The target is the cadherin domain of human protocadherin beta-4: LTSSIPENAPETVVSIFRIRDRDSGENGKMICSIPDNLPFILKPTLKNFYTLVTERPLDRETSAEYNITIAVTDLGTPRLKTQQNITVQVSDVNDNAPAF

The starting antibody Fv, numbered sequentially along each chain, is: VH: QVQLQESGPGLVKPSQTLSLTCSFSGFSTDNLLYIIGWIRQPSGKGLEWLAHIYMFGLPYYNPSLKSRLTISKDTSKNQVSLKITSVTAADTAVYFCARSEGPQNYFDSWGQGTLVTVSS VL: DIQMTQSTSSLSASVGDRVTITCRASQSSRSFLNWYQQKPGKAVKLLIYWIPKLQSGVPSRFSGSGSGTDYTLTISSLQQEDFATYFCQQYYSSSYTFGQGTKLEIK

Co-folded model of the target and the binder:
């Protein structure tokens, strides 16, 4: 999955994840996380959906791209771990000089 | 080609519920970051955003109207609906639906609008 | 709560004139301000997104500028088809906020 957001944009949703429940025997005990120290927050929303939201305006000189690993742990029996990766590209907001 | 078309009742009596439908085509609802929003315009007045919904189903509402609004989607029919309860003459307006997308958050395609009059 | 103010509600001008329409935001938009055109009986049309970017198919006589809280839409040489109402818009905190509109009338 790849998303693009311009640098300095207001805080907004940049990606959406659907977490598939286990079949029969599911108890809804899942933990989703992303690495610390990223300028993003992973927010639960609708059942089995999470949004990846910018926590602050992004600066392309700090990073033009983020490769974010979303860790999903199903706390059922047995405990299962999976990962999903997303790339967020930070685009230049001023691609063109204004004509006078 | 992106197309949006509003449909509504034309005339609604005060205290009733106004129901609107936006039928859309020309883009894939597999992009869950697409948004359909509702904006209204009373005669001779400006634009007021009412609500929007992402294609995966997450709704957002104008805080000043939130208690009266319900937005929903049926992506199998390429439709988004808006209900406004307890209408008054202040709800008389042209109602537009429009497409946006996170993280862009501007409305790049609009319907033609449908007039709704609230009259006793 | 964001407010967008277009202090001029109506503006008269002649074909060929340079026209400037202003918009002030109660909080900085960081240049993520958009402009729309509405002609009577027509769908609203996006003109400028994320100042100064011009939407595809929009004539180059339209331009947007500004920063912080103060923004302008400029029409460098007014054409008869430019008679319309113009709205600015900002997105903040999951909300879309429009200015009150500026109606451009041809003298």
């Amino acid at each position: 999955l790849t998303s693009s957001i311009p640098e300095n944009a207001p805080e907004t949703v940049v990606s959406i994840f659907r977490i598939r429940d286990r079949d029969s025997g599911e108890n809804g005990k899942m933990i989703c996380s992303i690495p610390d120290n990223l300028p993003f927050i992973l927010k639960p929303t609708l059942k089995n959906f999470y949004t990846l939201v910018t926590e602050r305006p992004l600066d392309r000189e700090t990073s033009a791209e983020y490769n974010i690993t979303i860790a999903v742990t199903d706390l059922g029996t047995p405990r299962l771990k999976t990962q999903q990766n997303i790339t967020v590209q930070v685009s230049d907001v001023n691609d063109n000089a204004p004509a006078f | 080609q992106v197309q949006l078309q509003e449909s509504g009742p034309g005339l609604v009596k005060p205290s009733q519920t106004l129901s609107l439908t936006c039928s859309f085509s020309g883009f894939s609802t597999d992009n869950l970051l697409y948004i359909i929003g509702w904006i209204r315009q009373p005669s001779g007045k400006g634009l007021e955003w009412l609500a929007h919904i992402y294609m995966f189903g997450l709704p957002y509402y104008n805080p000043s109207l939130k208690s009266r609004l319900t937005i929903s989607k049926d992506t199998s029919k390429n439709q988004v609906s808006l209900k406004i309860t307890s209408v008054t003459a202040a709800d008389t307006a042209v109602y537009f639906c429009a497409r946006s997308e996170g993280p862009q958050n501007y409305f790049d395609s609009w319907g033609q609008g449908t007039l709704v009059t609230v009259s006793s | 709560d964001i407010q967008m103010t277009q202090s001029t509600s109506s503006l008269s001008a002649s074909v060929g004139d340079r026209v400037t329409i202003t918009c002030r935001a109660s909080q900085s938009s960081r240049s993520f301000l958009n402009w729309y055109q509405q002609k009577p009986g027509k769908a609203v049309k996006l003109l400028i997104y994320w100042i100064p970017k011009l939407q595809s198919g929009v004539p180059s006589r339209f331009s947007g500028s500004g920063s912080g809280t103060d923004y302008t839409l400029t029409i460098s040489s007014l054409q008869q088809e430019d008679f319309a109402t113009y709205f600015c818009q900002q997105y903040y905190s999951s909300s879309y906020t429009f200015g009150q509109g500026t109606k451009l009338e041809i003298k």

All structures and binding outcomes here are computer predictions, not measurements.

Does the light-chain S94→N mutant bind more tightly than the starting design? No, it is predicted to bind about as tightly. Neither serine nor asparagine at this CDR-L3 position makes steady contact with the target, and the starting design remains the current lead.

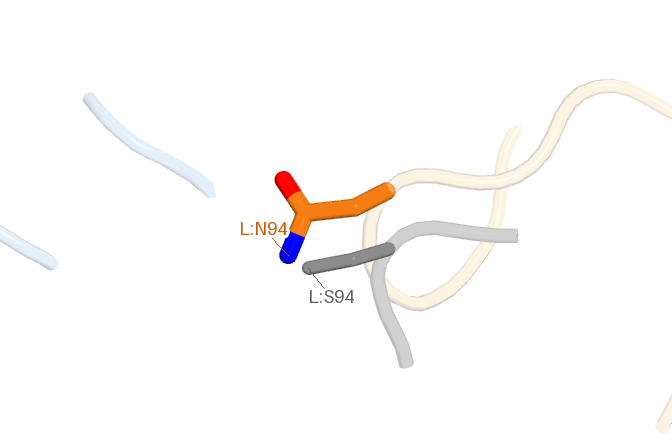
Light-chain S94→N, with the old side chain gray and the new one orange; target residues, blue in these close-ups, are too distant to appear. Throughout, dashed lines are the polar contacts of just the one model drawn; some don't hold up in repeat predictions, and the text doesn't count them.

Is a colleague right to suspect that heavy-chain L33→T weakens binding? No, predicted binding is stronger, and this mutant becomes the current lead. Both side chains rest on the target's strand residues S15 and I16, so the contacts do not explain the gain at this CDR-H1 position.

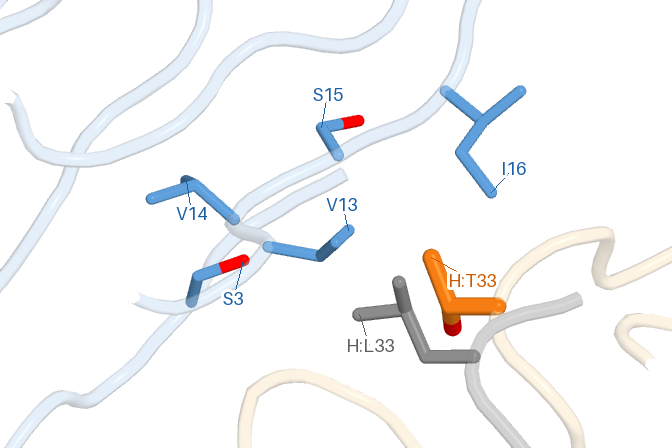
Heavy-chain L33→T beside target V14, S15 and I16.

Does light-chain F32→Y make a better or a worse binder? A far worse one, by prediction. This CDR-L1 phenylalanine lies against target P6, A9, P10 and T12. Tyrosine keeps the proline and alanine contacts but trades packing on T12 for a hydrogen bond. In this setting, the bond may not repay the cost of fitting a hydroxyl there.

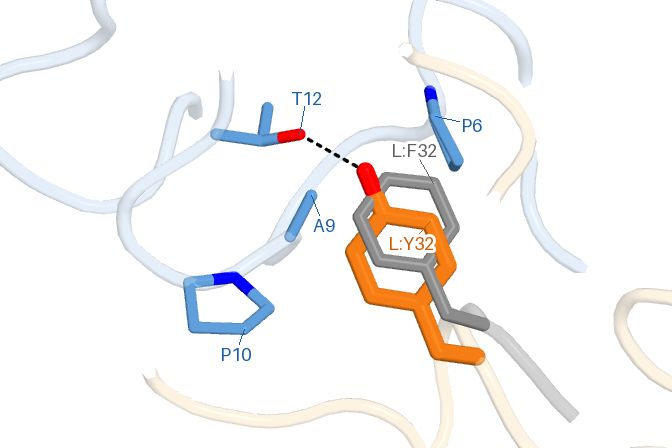
Light-chain F32→Y with target P6, A9, P10 and T12.

Would heavy-chain F56→W / heavy-chain G102→V / light-chain F32→S bind less well than the current lead? Yes, it is expected to bind far less well. In the lead, heavy-chain F56 meets target I16, L46 and F49, heavy-chain G102 grazes target V13, and light-chain F32 covers the target's proline-bearing stretch. The mutant cannot be placed reliably. Crowding or the lost light-chain ring could be responsible, but the effects cannot be separated.

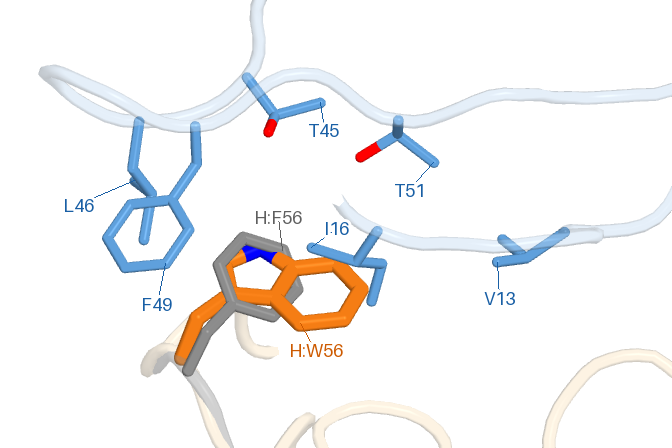
Heavy-chain F56→W, overlaid on the lead's pose, near target I16, L46 and F49.

Does heavy-chain Y54→Q / heavy-chain G102→D / light-chain F32→M tighten binding? No, computed binding is far weaker, with no dependable pose. The mutant gives up the heavy-chain ring on target V13 and I16 and the light-chain ring on the target's prolines, and adds a charge where glycine brushes nonpolar V13. Any of these might hurt.

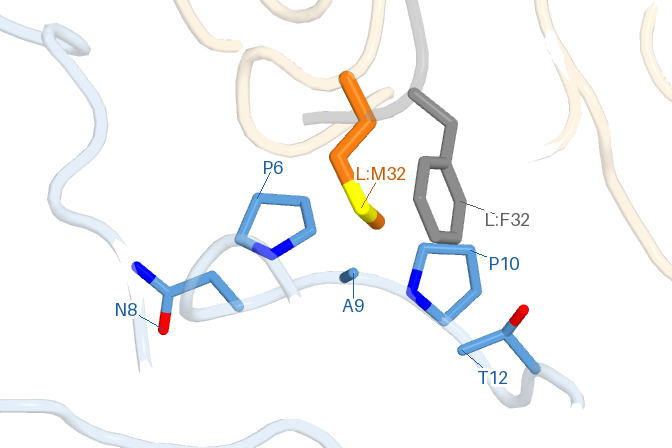
Light-chain F32→M, overlaid on the lead's pose, near target P6, A9, P10 and T12.

Is it true that light-chain W50→V binds more poorly than the current lead? Yes, far more poorly in the prediction, and its placement is uncertain. This CDR-L2 tryptophan presses against target I5 and P6. Valine is also hydrophobic, but probably too short to replace the broad ring.

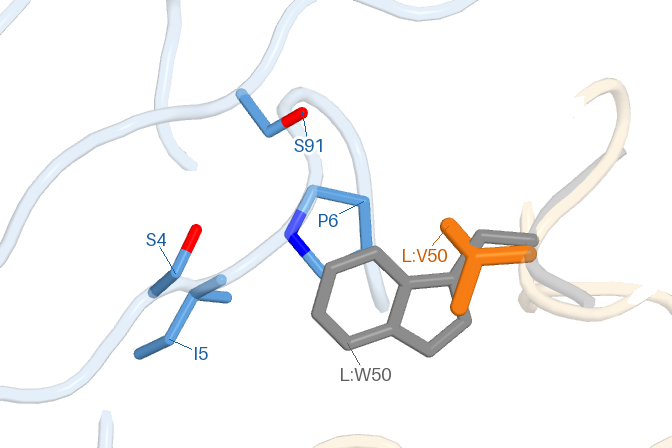
Light-chain W50→V, overlaid on the lead's pose, near target I5, P6 and S91.

Is heavy-chain N105→T / light-chain W50→M / light-chain K53→T a change for better or worse? The prediction is far worse, with no trustworthy pose. In the lead, heavy-chain N105 hydrogen-bonds to target T12 and light-chain K53 to target S91, while the tryptophan covers target I5 and P6. Losing that ring may be enough, as the valine mutant suggests, but the polar changes could contribute too.

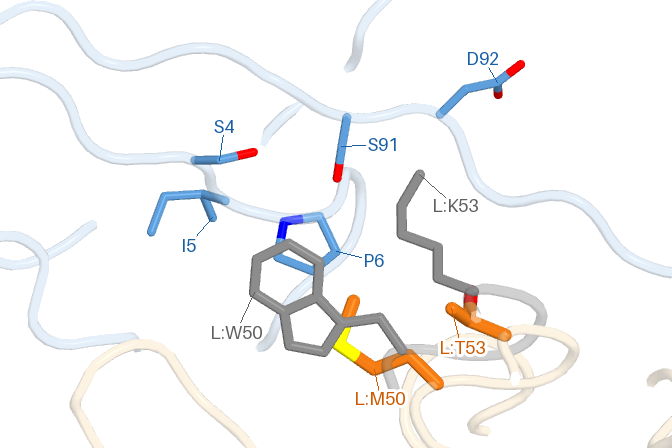
Light-chain W50→M / K53→T with target I5, P6, S91 and D92.

Would heavy-chain Y54→A bind less well? Yes, modelled binding drops sharply, and the complex is poorly defined. This CDR-H2 tyrosine leans on target V13 and I16, nonpolar side chains that alanine's methyl group probably cannot reach.

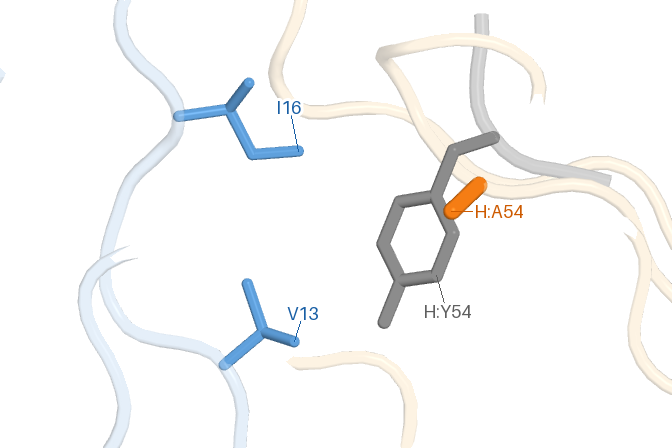
Heavy-chain Y54→A, overlaid on the lead's pose, near target V13 and I16.

Does heavy-chain G57→W hold the target more tightly than the current lead does? No, the predicted hold is far weaker, and no reliable pose emerges. The glycine only skims target L46. Tryptophan may not fit there, or CDR-H2 may need glycine's backbone freedom to position the neighbouring heavy-chain F56 and L58.

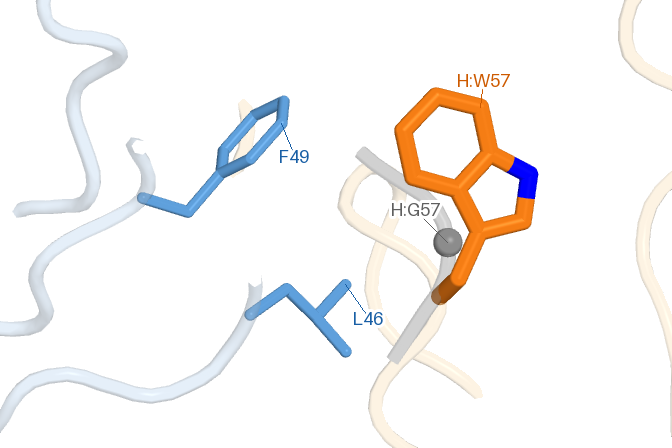
Heavy-chain G57→W beside target L46 and F49.

A colleague expects light-chain F32→W to bind more poorly; is that so? Yes, predicted binding is weaker. Where phenylalanine spans target P6, A9, P10 and T12, tryptophan keeps only P6, and light-chain S31 also loses its contact with target A9. The larger ring seems to unseat CDR-L1 from the target's loop.

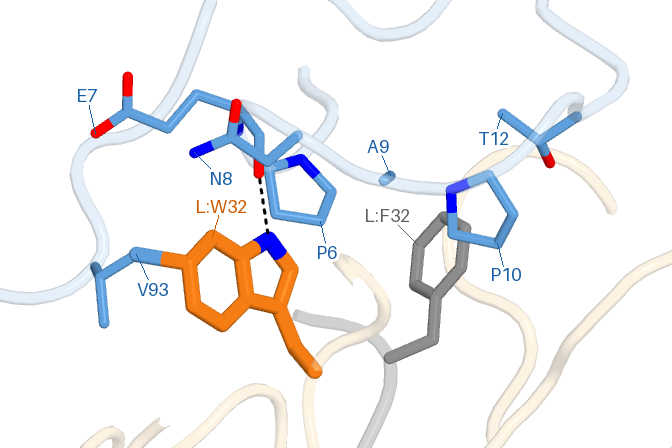
Light-chain F32→W with target P6, A9, P10 and T12.

Does heavy-chain T33→R improve or worsen the binder? It worsens computed binding greatly and leaves the pose unresolved. Threonine sits against target S15 and I16, and a long, charged arginine is probably hard to accommodate along that strand.

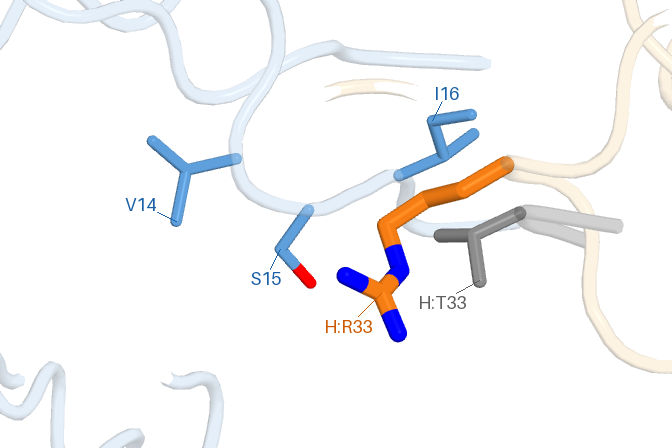
Heavy-chain T33→R beside target V14, S15 and I16.

Would light-chain R30→F bind less well than the current lead? Yes, far less well by prediction, with no settled placement. This CDR-L1 arginine rests on target A9. A flexible chain with a polar tip may suit that loop better than a rigid, nonpolar ring.

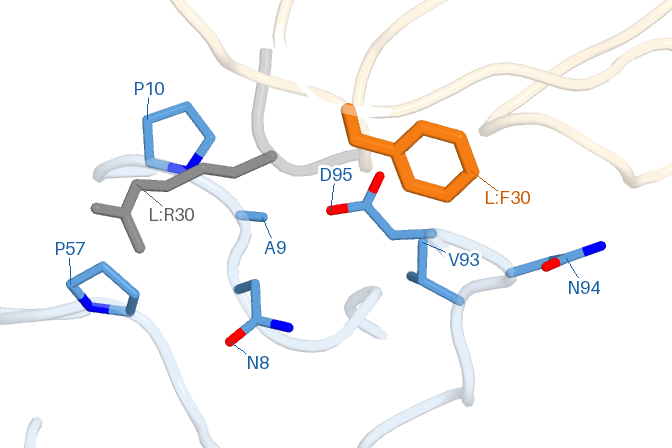
Light-chain R30→F, overlaid on the lead's pose, near target N8, A9, P10 and D95.

Does light-chain R30→P bind more tightly? No, it is predicted to bind less tightly. Proline touches target P10 instead of A9, and the hydrogen bond from heavy-chain N105 to target T12 disappears. A loss on the other chain suggests that the Fv shifts on the target.

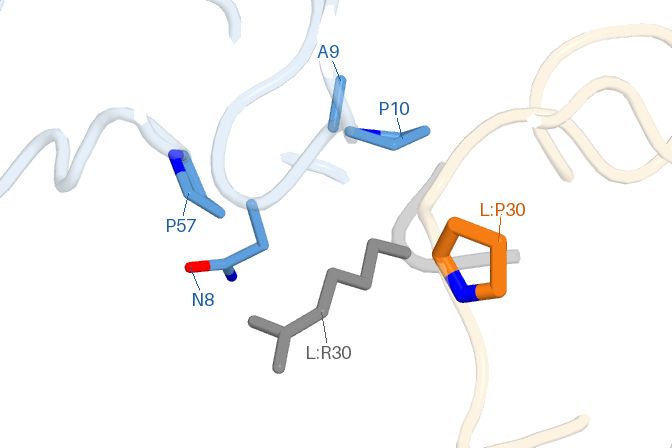
Light-chain R30→P with target N8, A9, P10 and P57.

Is it fair to suppose that heavy-chain Y54→S binds more poorly? Yes, modelled binding is far poorer, and the pose is unreliable. Serine has a hydroxyl but, like alanine, no ring to lay against target V13 and I16. Together these mutants suggest that tyrosine's bulk matters.

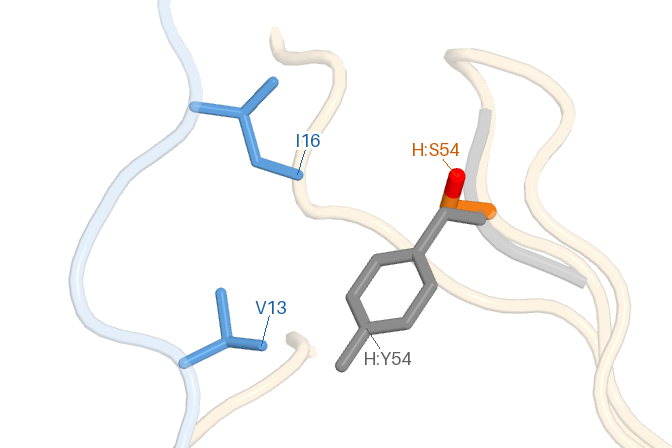
Heavy-chain Y54→S, overlaid on the lead's pose, near target V13 and I16.

Does light-chain P52→A give a better or a worse binder? A better one, as computed, and it becomes the current lead, carrying heavy-chain T33 with it. The proline has no steady target contact, and alanine only brushes target V93 and D95. The clearer gains lie elsewhere in the light chain: R30 hydrogen-bonds to target N8, W50 reaches target S91, and I51 meets target V93. Removing proline's backbone constraint may let CDR-L2 and its neighbours settle closer.

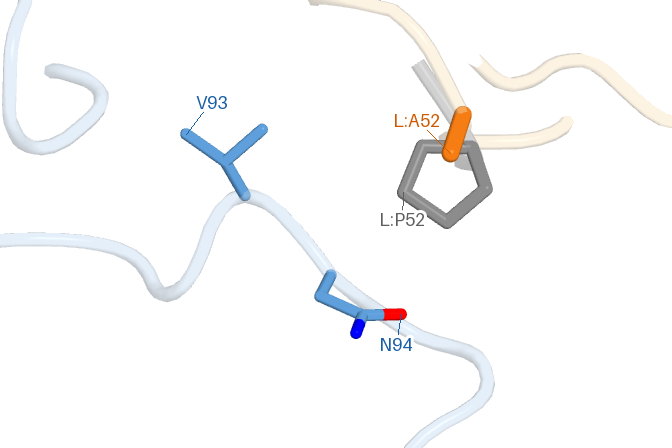
Light-chain P52→A near target V93 and N94.

Would heavy-chain L58→V / light-chain R30→S / light-chain W50→P bind less well than this new lead? Yes, expected binding is far weaker, and the mutant cannot be positioned with confidence. All the mutations shorten contacting side chains: the leucine lies on target T45 and L46, the arginine on target N8, A9 and P10, and the tryptophan on target I5, P6 and S91. The result fits the earlier losses at light-chain positions 30 and 50, though no single mutation can be blamed.

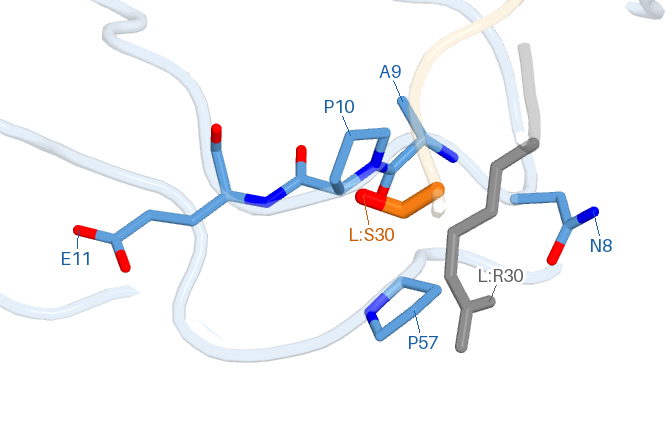
Light-chain R30→S, overlaid on the lead's pose, near target N8, A9 and P10.

Does heavy-chain T33→L / heavy-chain P103→N / light-chain F32→Y bind more tightly than the current lead? Yes, predicted binding is tighter, and this mutant takes the lead. The restored leucine contacts target V14 as well as S15 and I16. In CDR-H3, asparagine replaces proline's packing on target V14 with hydrogen bonds to target S3 and the backbone of S4. Tyrosine keeps the phenylalanine's contacts, this time both packing against target T12 and hydrogen-bonding to it. Meanwhile, heavy-chain L58 loses target T45. Leucine and tyrosine each fare worse in the earlier single comparisons, so their value may depend on context, perhaps heavy-chain N103 or light-chain A52. No mutant isolates the cause.

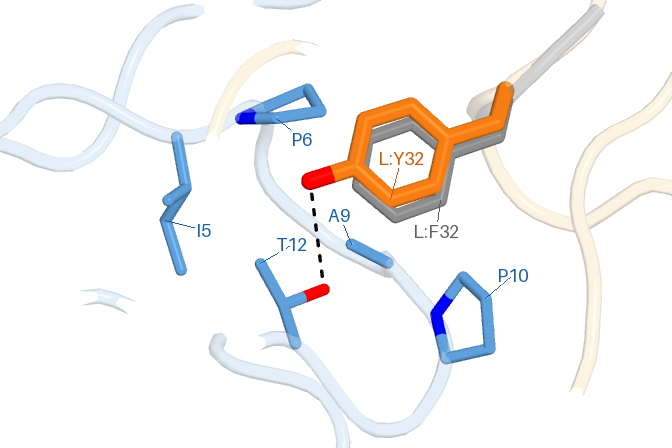
Light-chain F32→Y with target I5, P6, A9, P10 and T12.

This last mutant is the best design overall, with a confidently modelled interface and far better predicted binding than the start. Its net changes are heavy-chain P103→N / light-chain F32→Y / light-chain P52→A, and its sequence is: VH: QVQLQESGPGLVKPSQTLSLTCSFSGFSTDNLLYIIGWIRQPSGKGLEWLAHIYMFGLPYYNPSLKSRLTISKDTSKNQVSLKITSVTAADTAVYFCARSEGNQNYFDSWGQGTLVTVSS VL: DIQMTQSTSSLSASVGDRVTITCRASQSSRSYLNWYQQKPGKAVKLLIYWIAKLQSGVPSRFSGSGSGTDYTLTISSLQQEDFATYFCQQYYSSSYTFGQGTKLEIK

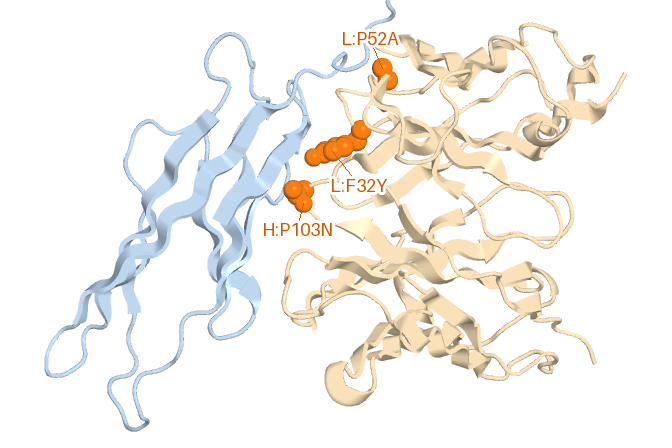
The whole final complex, with the target pale blue, the binder pale orange and the side chains that differ from the start as orange spheres.

Against this target, the predictions favor nonpolar packing from both chains, supported by hydrogen bonds. On the target's strands around I16, L46 and F49, they favor aromatic heavy-chain Y54 and F56, flanked by heavy-chain L32 and L58, with leucine or threonine at heavy-chain position 33. In the best combination, heavy-chain N103 offers a polar partner to target S3 and S4.

Along target I5 to T12, they favor light-chain W50, a long, polar light-chain R30, and phenylalanine or, in the right context, tyrosine at light-chain position 32. Light-chain S31 bonds to the target's backbone there, and alanine is preferred to proline at light-chain position 52.

The predictions argue against shrinking heavy-chain Y54 or light-chain W50, putting tryptophan at heavy-chain position 57 or light-chain position 32, placing arginine at heavy-chain position 33, or exchanging light-chain R30 for a rigid, nonpolar residue.